Side-chain replacements in a minibinder against RuvA

A loop proline with two tyrosines nearby marked the binding site on RuvA, a bacterial protein that recognizes Holliday junctions during branch migration. All structures and outcomes below were computed from a model, and though plausible, none was measured.

Target sequence: MYAYVKGKLTHLYPTHVVVETAGVGYEIQTPNSYRFQKHLDHEVLIHTSLIVREDAQLLYGFSSEEEKDMFLSLIKVTGIGPKSALAILATSTPNEVKRAIENENDTYLTKFPGIGKKTARQIVLDLKGKVKSLKKIAIHYYK

Starting minibinder, 63 residues: SAEIERRFRALSISTIRYQDRLDGDGGDDDEAGPLTEEEVAMARMMMEMYTRMFQALVKLDQQ

In silico complex, binder last:
């Protein structure tokens, strides 16, 4: 639904930022909110996805399409919710996660909060061979 | 700057972990039962503390 949000970055919190567009402040969950600090009070473009649950609708956002794509891949795996995927991306780049998946490195994946041996194996089984090469998607859509 | 980034990341991760416990967003969950009222109160207090520390770091880093 929301491919991106472009507007003024008005607030930084540990797990989210606020971007104001047309008088609306969008609360956007993000793995590395601190990295937006240099853009505080300036315009940003954040790649987003709306995740709808029965008890909440939360907007998740990323500084790159590569991060967004990895997030979306991770949450498709049984046992991985959006919060766990944020924790993974807070500590690893999309390329690091992709390498762990392609090399079947379950041990690396178990180091993330909420990720045990069962879920780490499920990540590899579900995603090996299915994660796009991220280096060729480095173009951006500012303006 | 690497040390400051590490502090920010630790605060973010700690906050995510408490949010996950409160919201019931399970990963490979530990089969823990529902949180007691005391555990919920502690988790909310911890998240507020982490938020205040995060905001203080933002202000210091801008100086």
């Amino acid at each position: 639904m929301y491919a991106y949000v472009k507007g003024k970055l008005t607030h930084l919190y540990p797990t989210h930022v606020v971007v104001e567009t047309a008088g609306v402040g969008y609360e956007i969950q993000t793995p590395n909110s601190y990295r937006f600090q240099k853009h505080l009070d300036h315009e940003v473009l954040i790649h987003t996805s709306l995740i709808v649950r029965e008890d909440a609708q939360l907007l998740y956002g990323f500084s790159s399409e590569e991060e967004k794509d990895m997030f979306l891949s991770l949450i498709k795996v049984t046992g991985i919710g959006p919060k766990s995927a944020l924790a993974i991306l807070a500590t690893s780049t999309p390329n690091e996660v992709k390498r762990a998946i392609e090399n079947e490195n379950d041990t690396y994946l178990t180091k993330f909060p909420g990720i045990g041996k069962k879920t780490a194996r499920q990540i590899v089984l579900d995603l090996k061979g299915k994660v796009k090469s991220l280096k060729k998607i480095a173009i951006h859509y500012y303006k | 700057s690497a040390e400051i980034e590490r502090r920010f990341r630790a605060l973010s991760i700690s906050t995510i972990r408490y949010q996950d416990r409160l919201d019931g967003d399970g990963g490979d969950d530990d089969e823990a039962g529902p949180l007691t009222e005391e555990e919920v109160a502690m988790a909310r207090m911890m998240m507020e503390m982490y938020t205040r520390m995060f905001q203080a770091l933002v202000k210091l880093d801008q100086q």

The binder's first helix ran from target Tyr34, past that proline, Pro14, to target Lys83. An acidic loop followed, and the second helix lay against target Leu12, Tyr13, Pro14 and Gln37. Each trial modified the best design so far, called the reference, and was compared with it.

Trial 1 combined the replacements Asp25Leu, Phe54Met and Gln62Asn. Binder Asp25 had formed a salt bridge with target Arg53, Phe54 had rested against target Leu12, Tyr13, Pro14 and Tyr34, and Gln62 had grazed target Gln37 and Leu40. Predicted affinity was lower. The variant could not be placed reliably on the target, and no single replacement could be blamed.

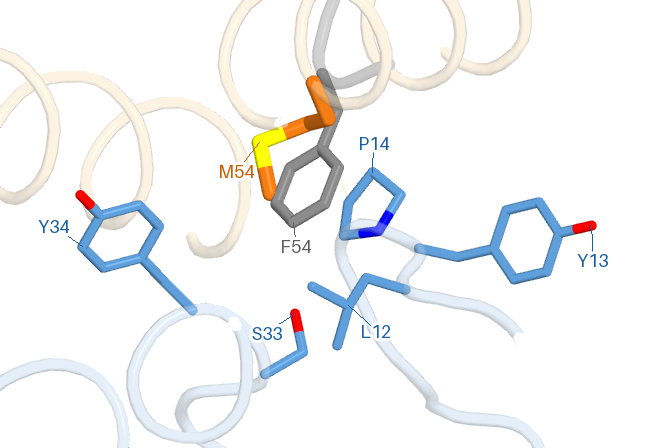
Phe54Met near target Leu12, Tyr13, Pro14 and Tyr34, with the old side chain gray, the new one orange and target residues blue. Here and below, any dashes link polar atoms that lie close in one sampled model; the discussion ignores those that don't recur across predictions.

Trial 2 made Phe54Arg alone, changing the ring that lay on the patch around target Pro14. This variant was predicted to bind worse, and its position was uncertain. A flexible, charged side chain was probably a poor substitute for a flat ring on this largely nonpolar surface.

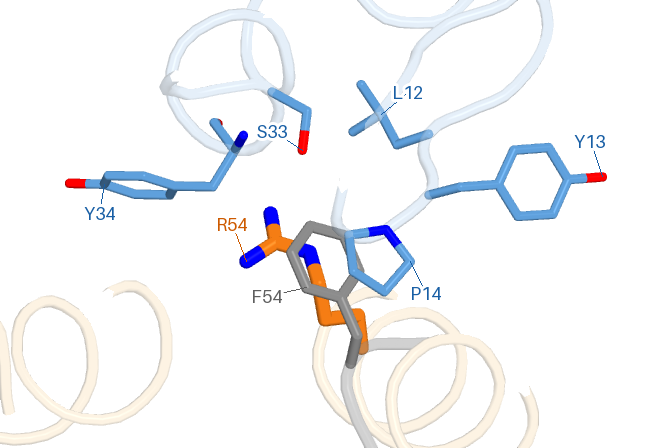
Phe54Arg, laid onto the reference pose, with target Leu12, Tyr13, Pro14 and Tyr34.

In trial 3, Gly27Gln replaced a loop glycine that had skimmed target Gly79, Ser84, Gly114 and Thr119. Predicted affinity was higher, and the variant became the reference. The glutamine only brushed the target, but binder Arg9, Asp20 and Asp23 gained contacts with target Tyr34, Ser84 and Lys83, respectively, while binder Asp61 lost its packing against target Gln37. Any benefit seemed indirect, perhaps arising from the loop's shape.

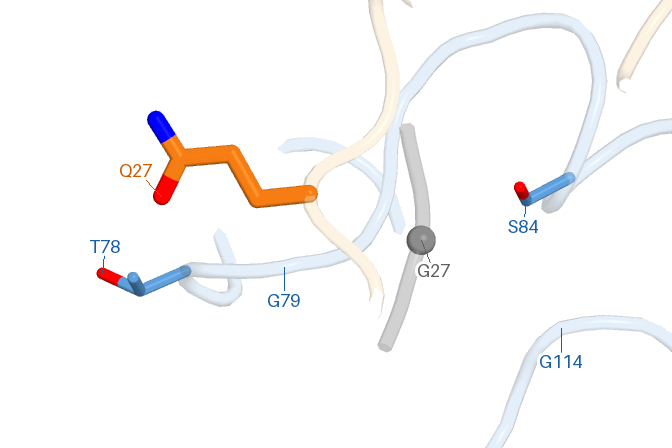
Gly27Gln with target Thr78, Gly79, Ser84 and Gly114.

Trial 4 made Gln19Glu in the first helix, where the glutamine had touched target Thr15 and hydrogen-bonded to target Lys83. The design was predicted to bind better, so Glu19 was carried forward. It hydrogen-bonded to Thr15 and formed a salt bridge with Lys83, and binder Asp61 regained target Gln37. Adding a negative charge beside the lysine, with little change in shape, plausibly helped.

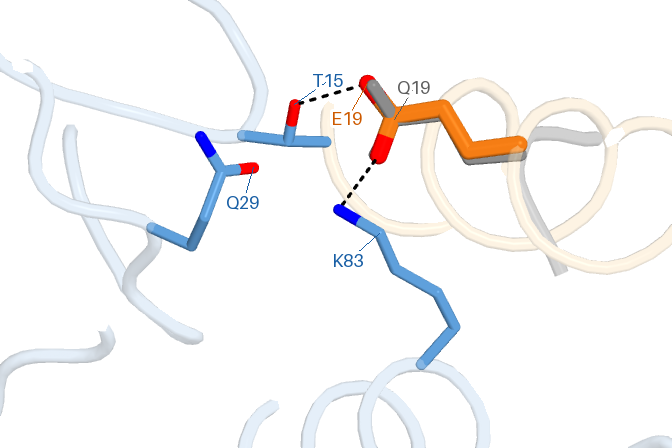
Gln19Glu with target Thr15, Gln29 and Lys83.

Glu5Asn, in trial 5, shortened a first-helix residue that had leaned on target Tyr34. Predicted affinity was about the same, and the reference stood. The asparagine scarcely reached Tyr34, and binder Arg9 lost its hydrogen bond to that tyrosine, suggesting that these peripheral contacts contributed little.

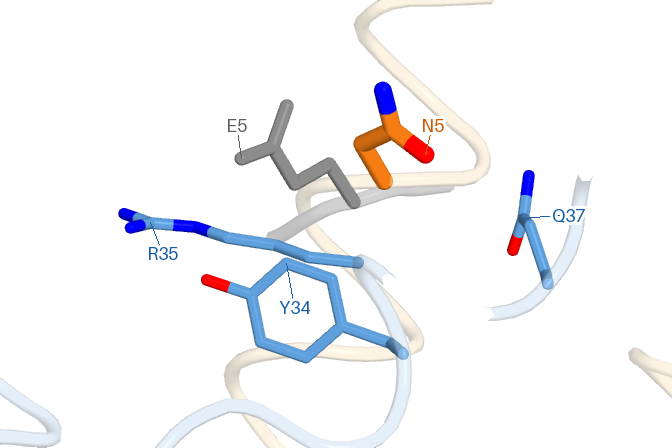
Glu5Asn with target Tyr34, Arg35 and Gln37.

Trial 6 tested Ser12Asn in the middle of the first helix, where the serine had hydrogen-bonded to the backbone of target Pro14. Predicted affinity was far lower, and no dependable arrangement of the complex emerged. Asparagine can also form hydrogen bonds, but its larger amide probably did not fit so close to the target's main chain.

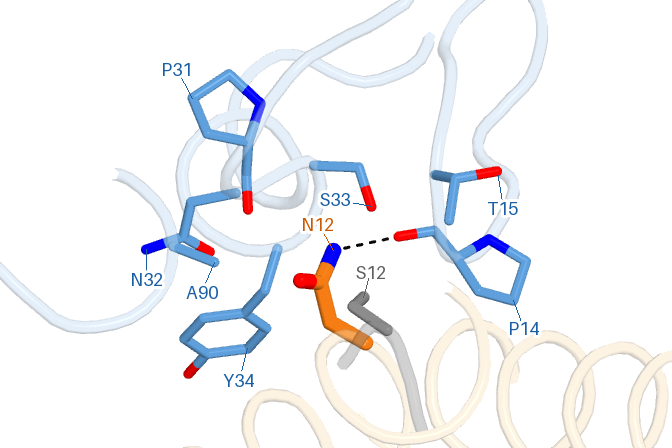
Ser12Asn with target Pro14, Thr15, Pro31 and Tyr34.

Trial 7 introduced Asp25His at the loop residue that had paired with target Arg53. Predicted binding hardly changed, and the replacement was not kept. The histidine lay against target Gly81 instead. Either the salt bridge was worth little, as is common for pairs exposed to water, or the new contact made up for it.

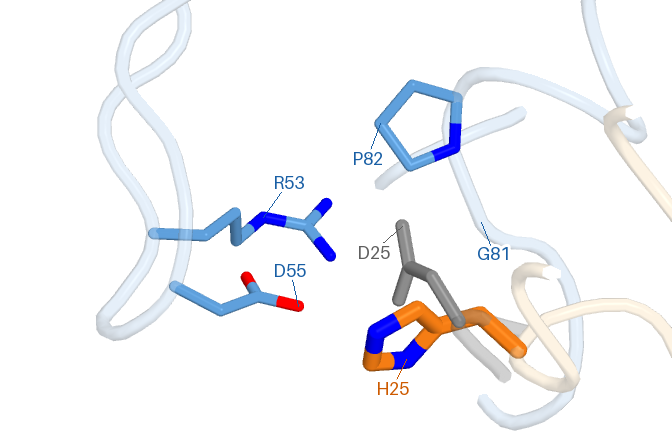
Asp25His with target Arg53, Asp55, Gly81 and Pro82.

In trial 8, Asp20Tyr replaced a first-helix residue that had touched target Lys83 and hydrogen-bonded to target Ser84. The variant was predicted to bind about as well as the reference, which stayed. The ring reached target Lys83, Pro113 and Gly114, and binder Asp25 gained hydrogen bonds to the target backbone. However, binder Glu19 lost its salt bridge and binder Ile16 lost target Leu86, so gains and losses may have cancelled.

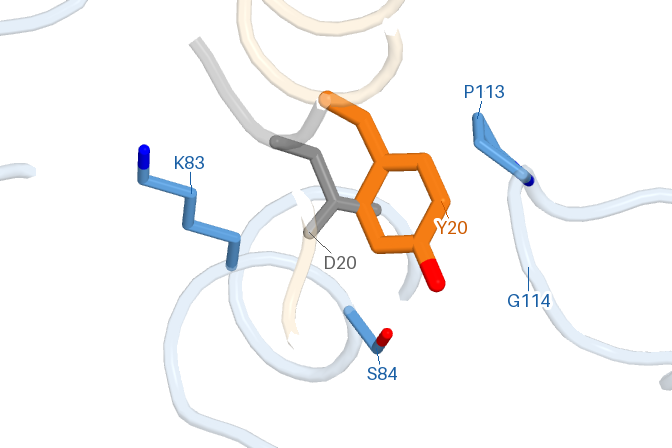
Asp20Tyr with target Lys83, Ser84, Pro113 and Gly114.

Trial 9 made Leu11Ser, at a first-helix leucine with only a glancing contact to target Pro14. The design was predicted to bind far worse and had no trustworthy placement. So slight a contact did not explain the result. The leucine may have supported the binder's own fold, and serine is both less hydrophobic and less favorable in a helix.

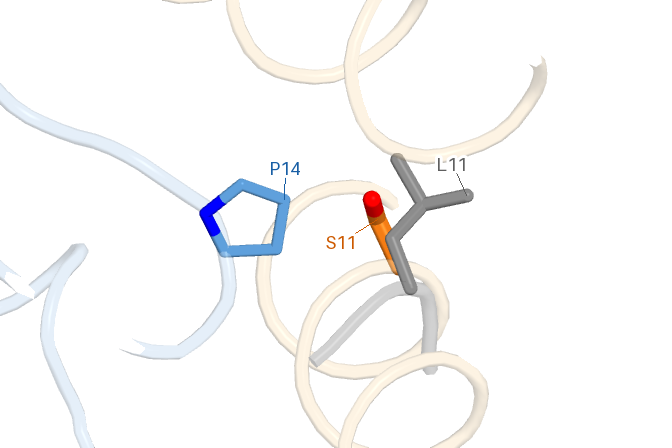
Leu11Ser with target Pro14.

Ser12Leu, in trial 10, exchanged the hydroxyl bonded to the backbone of target Pro14 for a hydrocarbon side chain. Predicted affinity was far lower, with the binding geometry unresolved. Since a polar and a nonpolar replacement fared alike, the position probably required serine's small size, its particular hydrogen bond, or both.

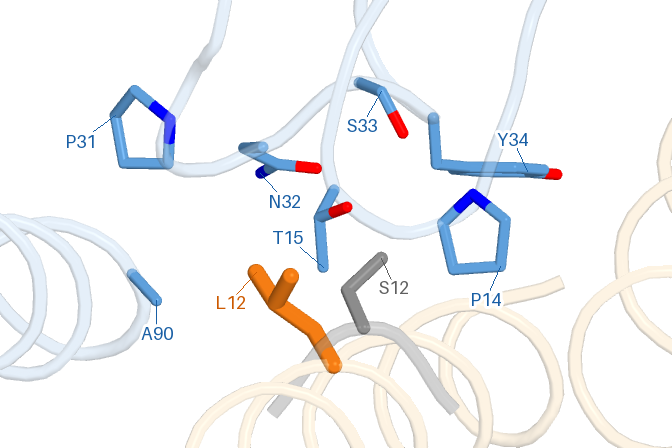
Ser12Leu with target Pro14, Thr15, Pro31 and Tyr34.

Trial 11 combined Phe8Leu, Ile16Val and Gly26Asp. Binder Phe8 had lain against target Tyr34, Ile16 against target Thr15, Leu86 and Ala87, and Gly26 loosely near target Gly81. Predicted affinity held level, and none was kept. Val16 preserved the isoleucine's partners, Leu8 only grazed Tyr34, and Asp26 settled against Gly81. The smaller hydrophobic residues appeared tolerable, although opposing effects could have been hidden.

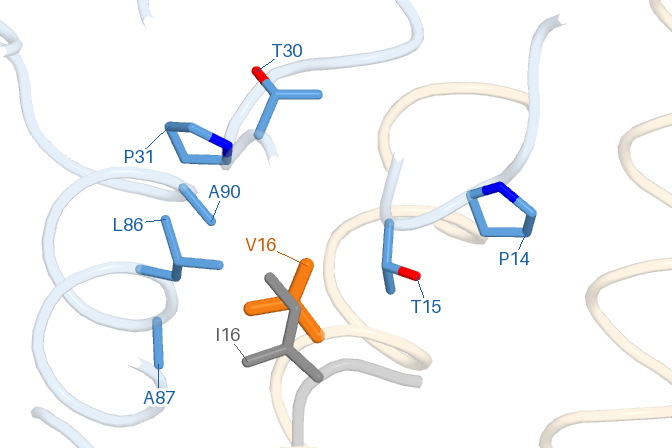
Ile16Val with target Thr15, Leu86, Ala87 and Ala90.

Trial 12 brought together Glu19Asp, Phe54Gln and Val58Thr. Binder Glu19 had engaged target Thr15 and Lys83, Phe54 the patch around target Pro14, and Val58 target Leu12. The variant was predicted to bind far worse, and its contacts could not be assigned. Making two nonpolar contacts more polar was a likely cause, consistent with the other Phe54 variants, but the shorter acid at position 19 may have contributed.

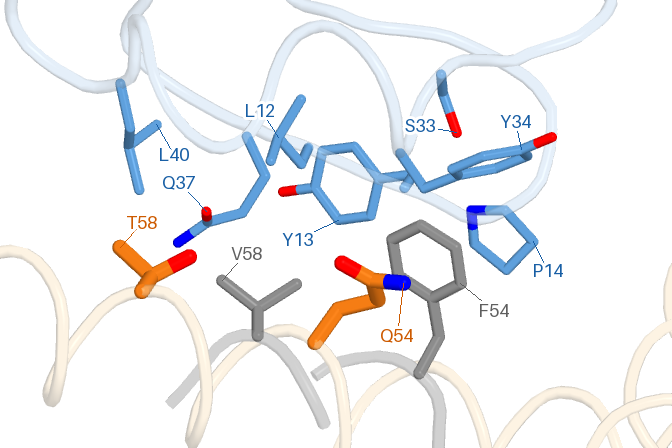
Phe54Gln and Val58Thr, laid onto the reference pose, with target Leu12, Tyr13, Pro14, Tyr34 and Gln37.

In trial 13, the replacements were Glu5Val, Asp23Trp and Thr51Val. Binder Glu5 had touched target Tyr34, Asp23 had formed a salt bridge with target Arg53, and Thr51 had met target Pro14. Predicted affinity was far lower. Both valines retained their predecessors' contacts, whereas the tryptophan found no stable partner. The lost salt bridge was therefore a suspect, though this trial did not isolate it.

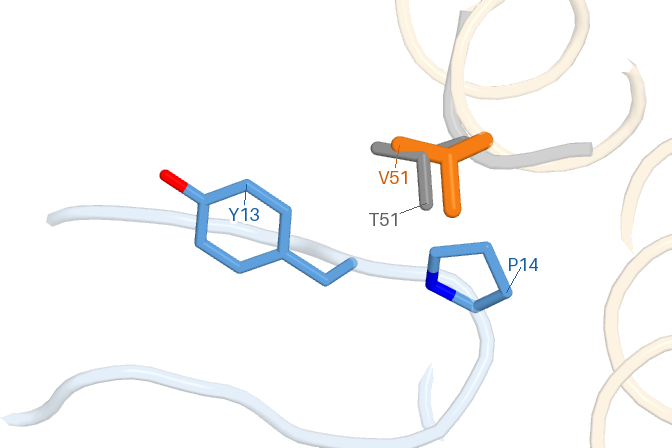
Thr51Val with target Tyr13 and Pro14.

Trial 14 made Asp23Lys alone, reversing the charge that had faced target Arg53 from the end of the first helix. The design was predicted to bind worse. The lysine merely brushed target Lys83, and binder Glu19 lost its hydrogen bond to target Thr15. Together with trial 13, this suggested that these basic surroundings favored an acid at position 23.

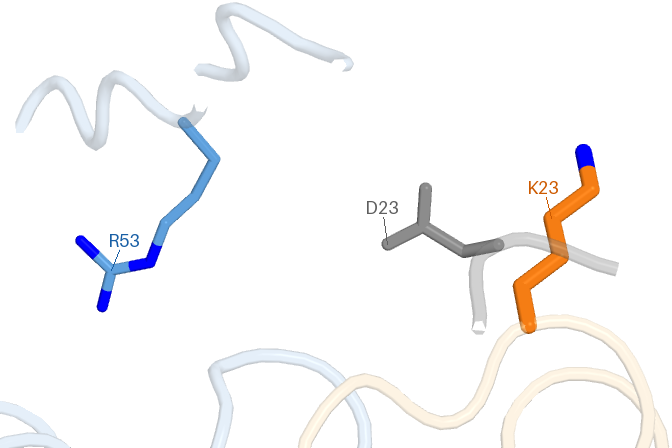
Asp23Lys with target Arg53.

Trial 15 tested Asp20Val, at the aspartate beside target Lys83 and Ser84. Predicted affinity was higher, and Val20 entered the reference. The valine gave up the hydrogen bond to Ser84 but fitted against target Lys83 and Pro113, while binder Asp25 gained contact with target Gly81. A compact nonpolar group probably suited the proline ring and the lysine's hydrocarbon stem, and unlike tyrosine it left the neighboring contacts intact.

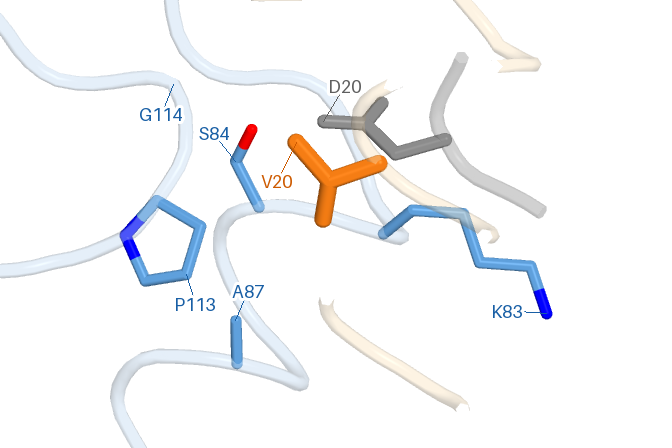
Asp20Val with target Lys83, Ser84, Ala87 and Pro113.

Arg9Trp, in trial 16, changed a first-helix residue that had rested on target Tyr34. Predicted binding was essentially unchanged, so arginine stayed. The tryptophan kept Tyr34, reached target Thr91 and hydrogen-bonded to the backbone of target Ala90. The contacts did not explain why these additions brought no gain.

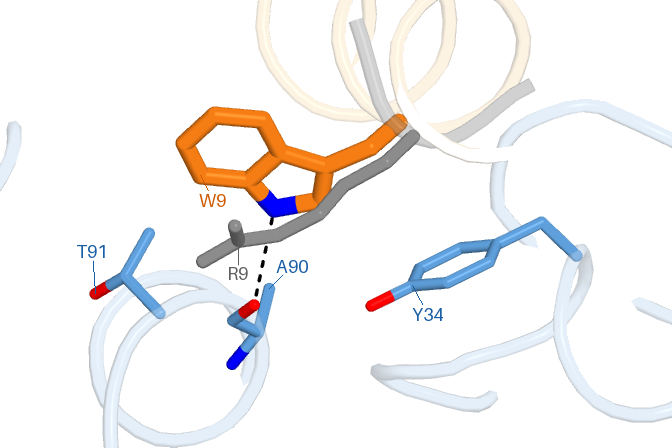
Arg9Trp with target Tyr34, Ala90 and Thr91.

Trial 17 combined Phe8Met, Tyr50Asn and Asp61Glu. Binder Phe8 had contacted target Tyr34, while Tyr50 and Asp61 had only skimmed target Pro14 and Gln37, respectively. The variant was predicted to bind better, and all three were carried forward. Met8 touched both Tyr34 and Gln37, Glu61 reached Gln37, Asn50 stayed marginal, and binder Ser12 gained packing against Pro14. Flexible side chains with enough reach may have fitted better around Gln37, but the credit belonged to the set.

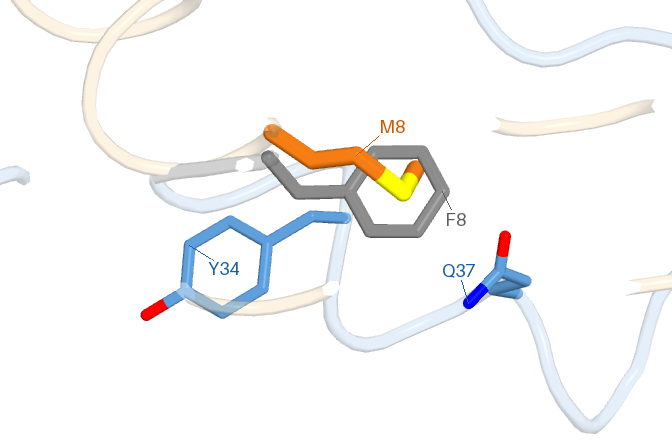
Phe8Met with target Tyr34 and Gln37.

Trial 18 made Gln27Gly, restoring the starting residue where glutamine had lightly touched target Gly79 and Gly114. Predicted affinity was similar, and Gln27 remained. The glycine also made only faint contacts, while binder Asp25, Asp29 and Val58 gained interactions with target Ser84, Gly114 and Gln37, respectively. Glutamine's earlier advantage apparently depended on the rest of the sequence.

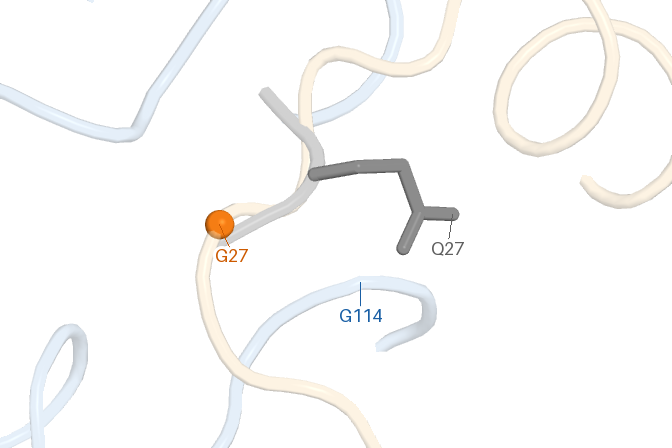
Gln27Gly with target Gly114.

In trial 19, Glu19Ala replaced the glutamate that had hydrogen-bonded to target Thr15 and paired with target Lys83. The design was predicted to bind about equally well, and the reference was retained. Alanine hardly reached Lys83, while binder Asp25 gained a hydrogen bond to the backbone of target Ser84. Despite trial 4, the salt bridge seemed dispensable here, perhaps because Val20 and the loop now secured this region.

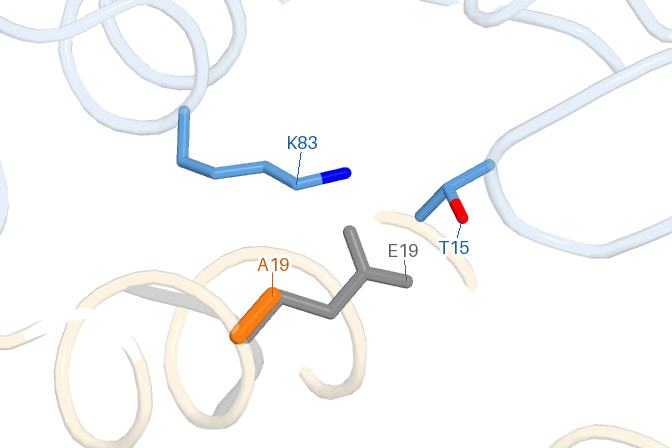
Glu19Ala with target Thr15 and Lys83.

The best design overall was that of trial 17, which was predicted to bind far better than the start. It carried Phe8Met, Gln19Glu, Asp20Val, Gly27Gln, Tyr50Asn and Asp61Glu.

Its sequence: SAEIERRMRALSISTIRYEVRLDGDGQDDDEAGPLTEEEVAMARMMMEMNTRMFQALVKLEQQ

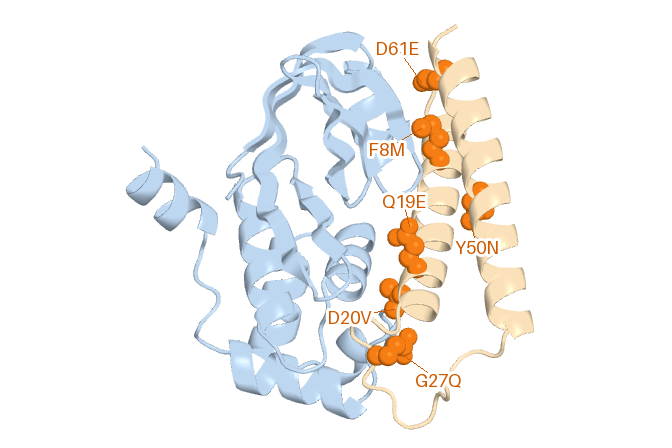
The whole final complex, with the target pale blue, the binder pale orange and side chains that differ from the start as orange spheres.

The predictions favored a binder fitted closely around target Pro14, with a small hydrogen-bonding serine at binder position 12 and an aromatic ring at 54. They also favored leucine at 11, possibly for structural support. Nonpolar residues at binder positions 16 and 58 covered target Leu86 and Leu12, respectively. Toward the target's basic residues, the preferred pattern was a compact hydrophobic side chain at 20 and an acid at 23, with glutamate at 19 helpful in one setting and optional in another. Met8 and Glu61, beside target Gln37, were favored as part of a set with Asn50.

Binder positions 5, 9, 25 and 27 allowed some variation, and extra contacts alone did not ensure higher predicted affinity. The predictions argued against enlarging Ser12, putting serine at 11, placing a positive charge at 23, or trading the ring at 54 for a charged or polar side chain.